# Nanobody design against a DUF1033 family protein

Target, a DUF1033 family protein from Bacillota: MAKWNVYLTKGEYEPWWFFEEWETSIQADYSFSEKEQALAKYQELAEELLRNYPNHQTKKDCILAAWNEEEIEYCEDCEDDIQTFHGLILFLDGEVYQPTPEEKETIFKTVLTFA

Starting nanobody (numbered sequentially, not by an antibody scheme): QVQLQESGGGSVQAGGSLTLSCAASGYGYTPYPMGWFRQAPGKENEGVAAIRVKSGRPTYADSVKGRFTISRDNAKDTVYLRMNSLKPEDTAIYYCASDVKDLETKKRGLYWGQGTQVTVSS

Here is the predicted structure of the unmutated complex.
Amino acid sequence: MAKWNVYLTKGEYEPWWFFEEWETSIQADYSFSEKEQALAKYQELAEELLRNYPNHQTKKDCILAAWNEEEIEYCEDCEDDIQTFHGLILFLDGEVYQPTPEEKETIFKTVLTFA
Amino acid sequence: QVQLQESGGGSVQAGGSLTLSCAASGYGYTPYPMGWFRQAPGKENEGVAAIRVKSGRPTYADSVKGRFTISRDNAKDTVYLRMNSLKPEDTAIYYCASDVKDLETKKRGLYWGQGTQVTVSS
């Protein structure tokens, strides 16, 4: 049985880096056995992120980063300003889902166009 | 404009070491990291390591932690990836990448180098 996960993330890195302990950035995990339900949730969340944040970037066809430049926290220990990124990730069986060419032109078109 | 130039790739036996370099220019201060992605043939890109420009704080993917070390030389605007205990699964094209604001164009975005091949034989 397939396992689909739609993750919303929040952290100091764009969601496509997947550094050590990246899972601690997960704010919500929507699990499905059915692909259509996972894709519908993904589209819903993608549209919400695109509405709520003025900056967006997409990598790997379906990993979306969204941010507001004002959402920056100064880290004294780092002597850096840390940009907060909101992310959206789609997993199939524990791996980043790779859309087919047809899916890129239909289901993922909005995300790819706004990137 | 931002320019990223990788070097240091090559072929080694499993258990060996290589150091990659990325010379960078044309960027200003940014809160975003500078780092390395890799792509094996027929596989997706994956992040390897990143280092923050001002502080030098490193971050690593689980698969390379303890084996790879990222560092930066501020005077030369160069980022290094020291790769030890190399395994055949580390075989990939390694790309230097940075999500920075270009000093000349004022555009922000992810910039990539041309990549450098690392091949690890069993």

All structures and binding effects described here are computed predictions, and none has been measured.

## Round 1: Y32L+D99Y

This pair is predicted to be advantageous and becomes the template, the design that further replacements build on. In the binder's CDR3, D99 sits close to the like-charged target E14, whereas Y99 packs against E14 and hydrogen-bonds to it and to target W17. Trading repulsion for hydrogen bonds probably helps, though the pose also shifts. In CDR1, Y32 hydrogen-bonds to target W67 and rests on Q83 and F85, while L32 finds no steady partner.

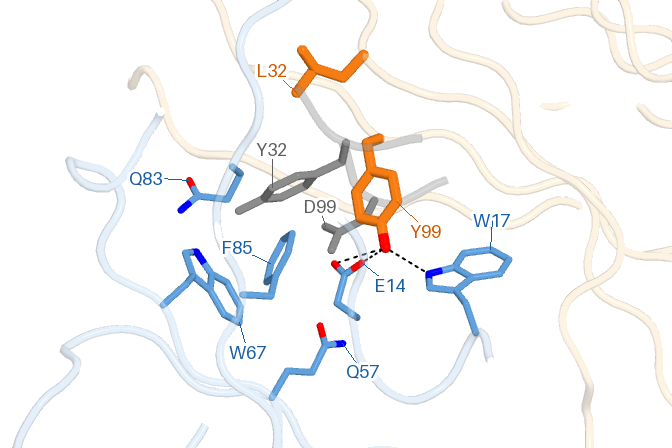
D99Y and Y32L near target E14, W17, W67 and F85, with old side chains gray, new ones orange and target residues blue. Dashes in these pictures mark polar contacts in a single prediction; the discussion ignores those that don't recur across predictions.

## Round 2: P33F+R52K+T59Y

Together these are predicted to be advantageous, and all three enter the template. Binder P33 only grazes target Y13, but the larger F33 packs against both Y13 and I82. In CDR2, K52 keeps the arginine's salt bridge to target E12 and also lies along C75, D77 and C78. Y59 contacts target F19, as the threonine does.

Binder S55 and R57 now engage target D77, while Y99 gives up its hydrogen bonds to E14 and W17 and settles against I82. A closer fit around target C75–C78 may explain the gain.

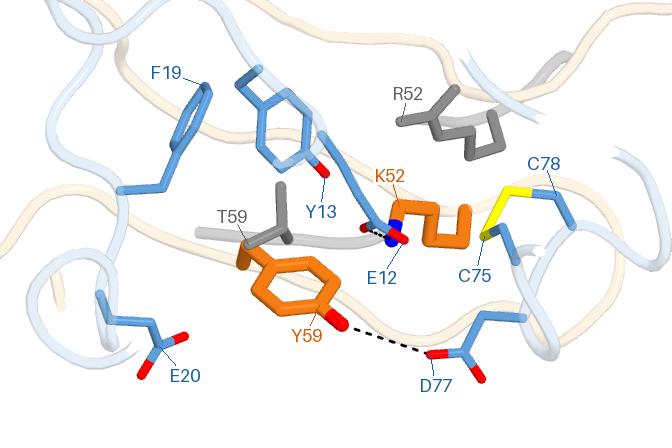
R52K and T59Y with target E12, F19, C75, D77 and C78.

## Round 3: K52N+K101R

The combination is predicted to be severely damaging, so the template stays. Binder K52 and K101 form salt bridges with target E12 and D80, respectively, but the variant has no reliable pose to compare. Asparagine is short and neutral, so losing the E12 pairing is a plausible cause.

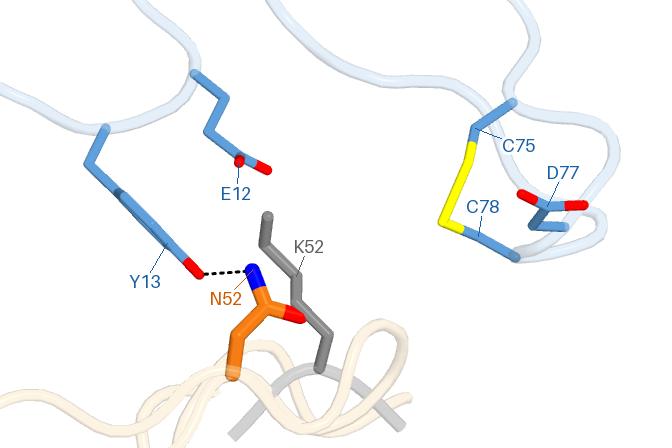
K52N beside target E12, Y13, C75, D77 and C78.

## Round 4: S55A+Y99I

These replacements are also predicted to be strongly damaging. Binder A55 retains the backbone-to-backbone hydrogen bond with target D77, but lacks the hydroxyl that lets serine add a side-chain bond. In CDR3, Y99 packs against target I82, whereas I99 merely brushes E14. Binder R108 also switches its salt bridge from target D80 to E14. Either replacement could be responsible.

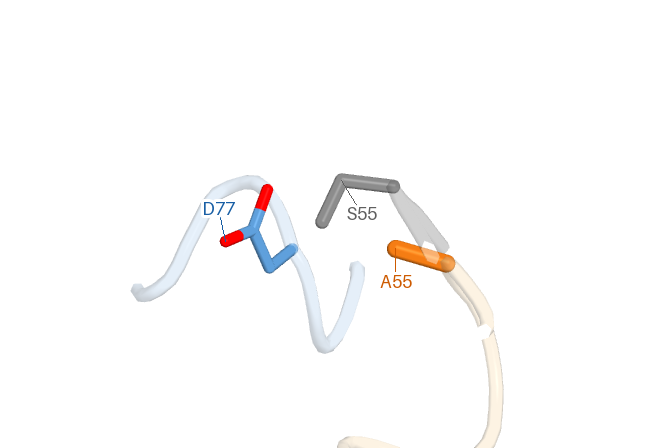
S55A next to target D77.

## Round 5: R57N+Y59F+Y99R

This trio is predicted to be highly damaging. Binder R57 forms salt bridges with target E21 and D77, while N57 offers a neutral hydrogen bond to D77. F59 preserves the packing on target F19. R99 leaves target I82 to pair with E14 and lean on F85. That new salt bridge apparently cannot make up for the lost charge pairing and packing.

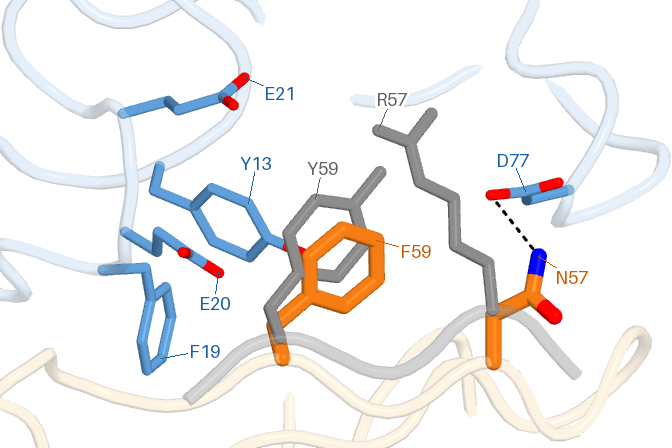
Y59F and R57N among target F19, E20, E21 and D77.

## Round 6: F33I+K107R+L110Q

The three together are predicted to be advantageous and are carried into the template. Binder I33 keeps the phenylalanine's contact with target Y13 but packs against C78 in place of I82. In CDR3, K107 hardly reaches target E69, whereas R107 forms a salt bridge with it, perhaps helped by arginine's broad charged tip. Q110, like the leucine, only skims target E14. Positions 33 and 107 look like the likelier contributors, though neither is tested alone.

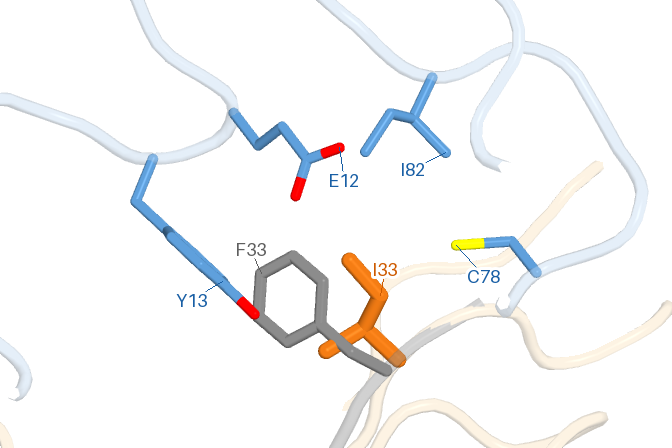
F33I with target E12, Y13, C78 and I82.

## Round 7: I33F+Y59S

This pair is predicted to be very damaging, and the template is kept. Binder F33 trades target C78 for W17 and I82 while staying on Y13. S59 packs on target F19, which Y59 touches only lightly. Meanwhile, the binder's framework loses contacts: F37 with target F19, N45 with W17, and E44 with the K60 backbone. The cost may therefore lie in how the whole nanobody sits.

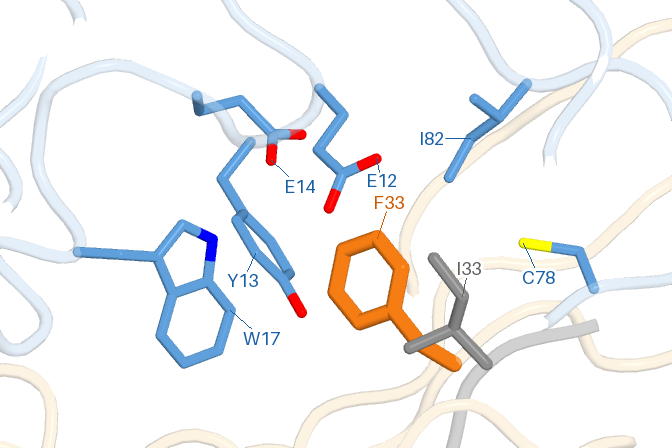
I33F among target Y13, W17, C78 and I82.

## Round 8: S55G+Y59K+Y99I

Predicted to be severely damaging, this set leaves no dependable pose. In the template, binder S55 hydrogen-bonds to the backbone and side chain of target D77, Y59 lies loosely by Y13, F19, E20 and D77, and Y99 packs on I82 and bonds to the Q83 backbone. Glycine and isoleucine both lack hydroxyls, which may matter, but the individual effects cannot be separated.

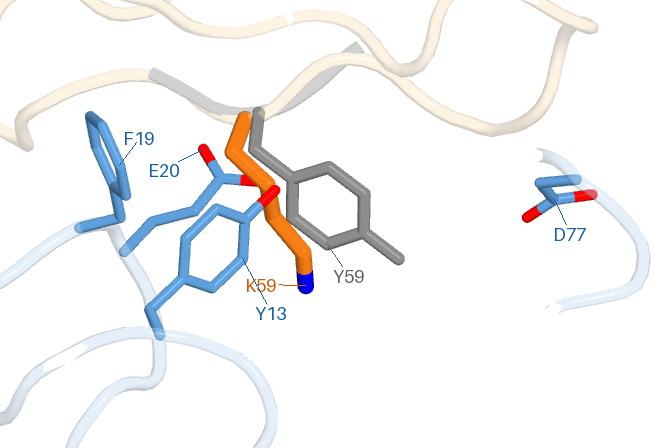
Y59K near target Y13, F19, E20 and D77.

## Round 9: I33Y+K54N+Q110R

These are predicted to be strongly damaging, again without a trustworthy pose. The template's I33 packs against target Y13 and C78, K54 lies along C78 and E79, and Q110 scarcely meets E14. Tyrosine may fit the isoleucine's place less well, and asparagine lacks lysine's reach, but no modelled contacts confirm either idea.

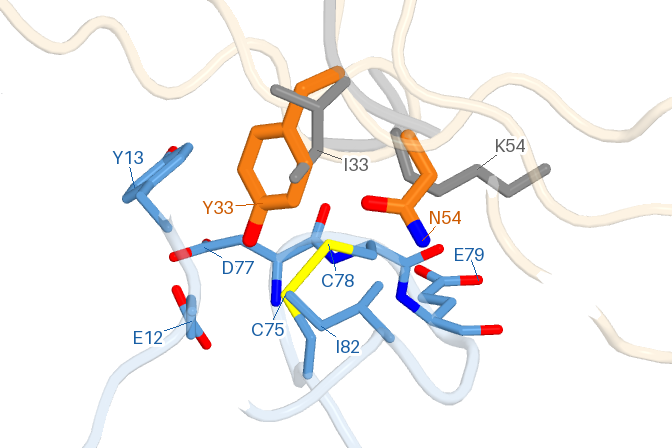
I33Y and K54N, laid onto the template's pose, near target Y13, C78 and E79.

## Round 10: K54Y+R57N

The double replacement is predicted to be highly damaging, and the pose shifts. Binder Y54 keeps the lysine's contact with target C78 but not with E79. N57 gives up the arginine's salt bridge to target D77 and hydrogen-bonds to the E20 backbone. Binder L32 also comes off target D80, and I33 off C78. Removing two positive charges beside such an acidic stretch is a likely cause.

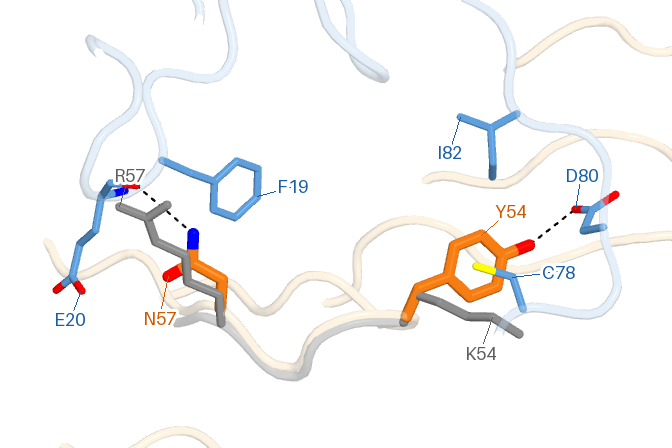
K54Y and R57N with target E20, C78 and D80, the old binder laid onto the new pose.

## Round 11: S55D+K101R

This variant is predicted to be very damaging and adopts a different pose. Binder S55 is closely bonded to target D77, but D55 has no stable contact, as might be expected when one carboxylate is placed beside another. R101 keeps the lysine's salt bridge to target D80 and adds packing and a hydrogen bond to the backbone at D81, so suspicion falls mainly on position 55.

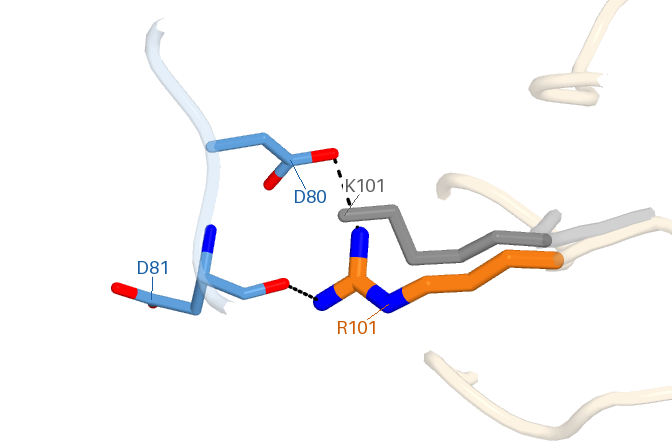
K101R with target D80 and D81, the old binder laid onto the new pose.

## Round 12: I33P+S55A+Y99R

The set is predicted to be severely damaging, and no convincing pose emerges. It removes the binder side chains that pack on target Y13 and C78 (I33), hydrogen-bond to D77 (S55) and rest on I82 (Y99). Disturbing all these sites at once may simply be too much.

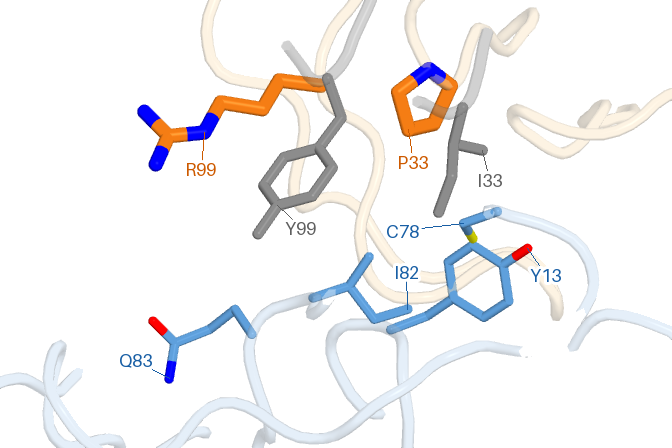
Y99R and I33P, laid onto the template's pose, near target Y13, C78, I82 and Q83.

## Round 13: L32E+A50G+P58A

These replacements are predicted to be strongly damaging, with the pose left uncertain. In the template, L32 packs against target D80, A50 sits on F19, and P58 just grazes E20. Glutamate would put a negative charge by D80, glycine removes a packing methyl group, and losing proline may loosen CDR2. Any of these could contribute.

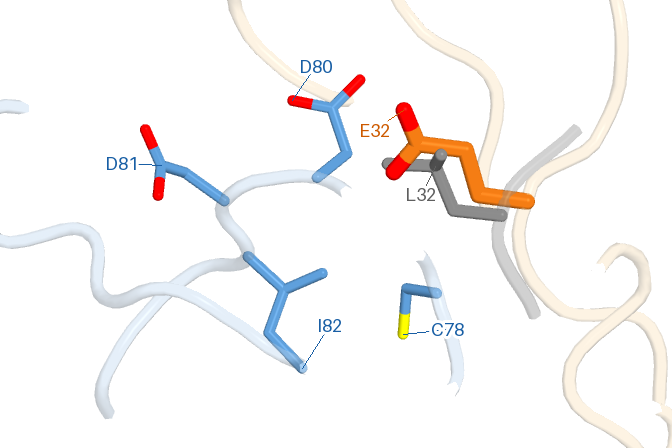
L32E, laid onto the template's pose, near target C78, D80, D81 and I82.

## Round 14: K52R+S55G+K101R

Here the changes are predicted to be highly damaging, and the nanobody docks differently. Binder R52 leaves the lysine's site at target E12, C75, D77 and C78, pairing with E21 and packing on Y13 and F19. G55 loses the serine's hold on target D77, while R101 still pairs with D80. Conserving charge seems insufficient to keep CDR2 in place.

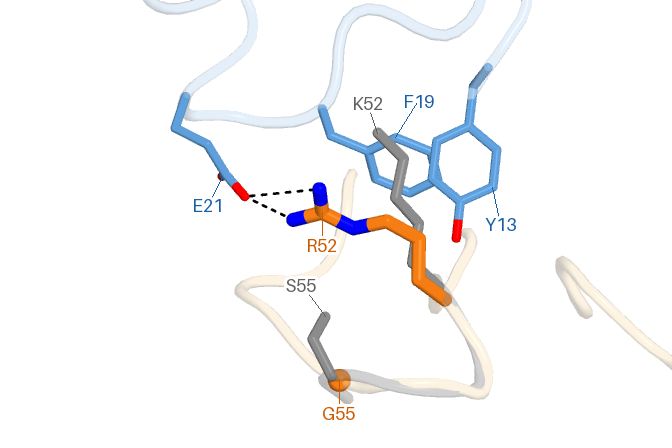
K52R and S55G with target Y13, F19 and E21, the old binder laid onto the new pose.

## Round 15: L32D+K52L+K101I

This combination is predicted to be damaging, though less so than the other discarded variants. As the pose shifts, binder D32 leaves the leucine's spot on target D80 and barely reaches Q83. L52 packs on target E12 and I82 but cannot form the lysine's salt bridge, and I101 loses D80 altogether. Lost charge pairing probably accounts for the decline, but the contacts do not explain why it is milder.

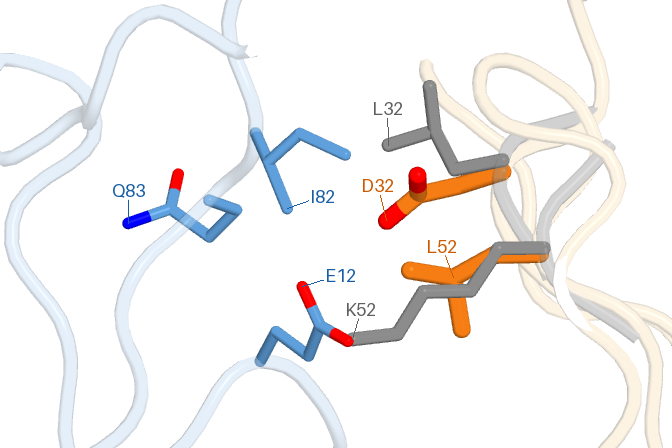
K52L and L32D with target E12, I82 and Q83, the old binder laid onto the new pose.

## Round 16: L32F+K52R+K101I

The trio is predicted to be severely damaging, with a shifted pose. Binder R52 keeps the salt bridge to target E12 and the packing on C78, and adds a hydrogen bond to Y13, but no longer lies along C75 and D77. Neither F32 nor I101 holds a steady contact, whereas L32 and K101 both meet target D80. Weaker anchoring there may contribute.

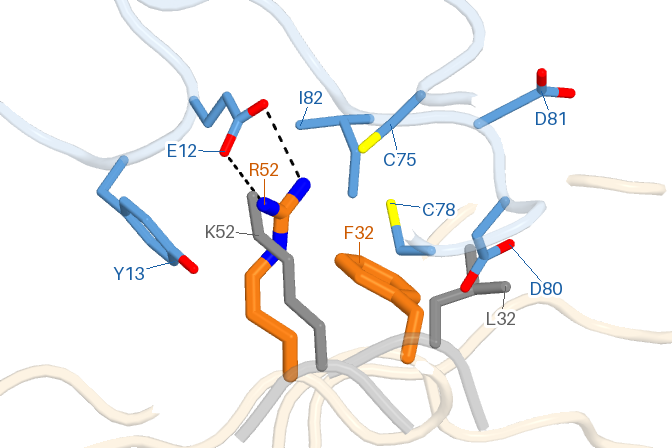
K52R and L32F near target E12, Y13, C78 and D80.

## Round 17: I33F+K54R+Q110I

These too are predicted to be strongly damaging. Binder F33 stays on target Y13 but exchanges C78 for I82. R54 keeps the lysine's packing on target C78 and E79 and adds a salt bridge to E79, while I110 loses the glutamine's faint touch on E14. Such modest changes do not readily explain so large a drop, although the loss of C78 packing at position 33 echoes round 7.

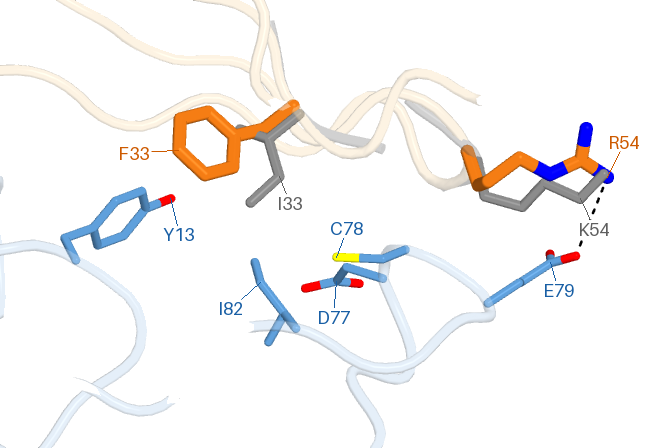
K54R and I33F with target Y13, C78, E79 and I82.

## The resulting design

The best design is the round 6 template, carrying Y32L+P33I+R52K+T59Y+D99Y+K107R+L110Q. Relative to the start, this set is predicted to be strongly advantageous, and the interface is modelled with confidence.

Final sequence: QVQLQESGGGSVQAGGSLTLSCAASGYGYTPLIMGWFRQAPGKENEGVAAIKVKSGRPYYADSVKGRFTISRDNAKDTVYLRMNSLKPEDTAIYYCASYVKDLETKRRGQYWGQGTQVTVSS

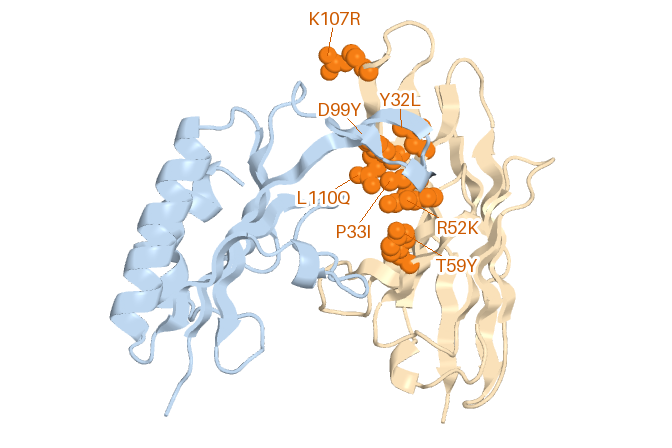
The final complex, target pale blue and binder pale orange, with side chains that differ from the start as orange spheres.

## What this target wants from a binder

The predictions favor positive charges matched to the target's acidic residues: binder K52 with E12, R57 with D77, K65 with E20, R107 with E69, and K101 and R108 with D80. Fit appears to matter alongside charge, since lysine at 52 lies along target C75, D77 and C78 more fully than arginine does. Binder K54 packs on target C78 and E79, and the small, hydroxyl-bearing S55 hydrogen-bonds to D77.

For packing, they favor isoleucine at binder position 33 against target Y13 and C78, leucine at 32 against D80, and tyrosine at 99 against I82, within bonding reach of the Q83 backbone. Binder F37, N45, A50 and W112 cover target W17 and F19, while the Y60 backbone bonds to E20.

They disfavor acidic side chains at binder positions 32, 55 and 99, removing the positive charge at 52, 54, 57 or 101, and exchanging S55 or Y99 for the alternatives tried. A new salt bridge does not appear to justify losing established contacts. Because every round combines replacements, these preferences are inferred from patterns, and no single replacement's effect is isolated.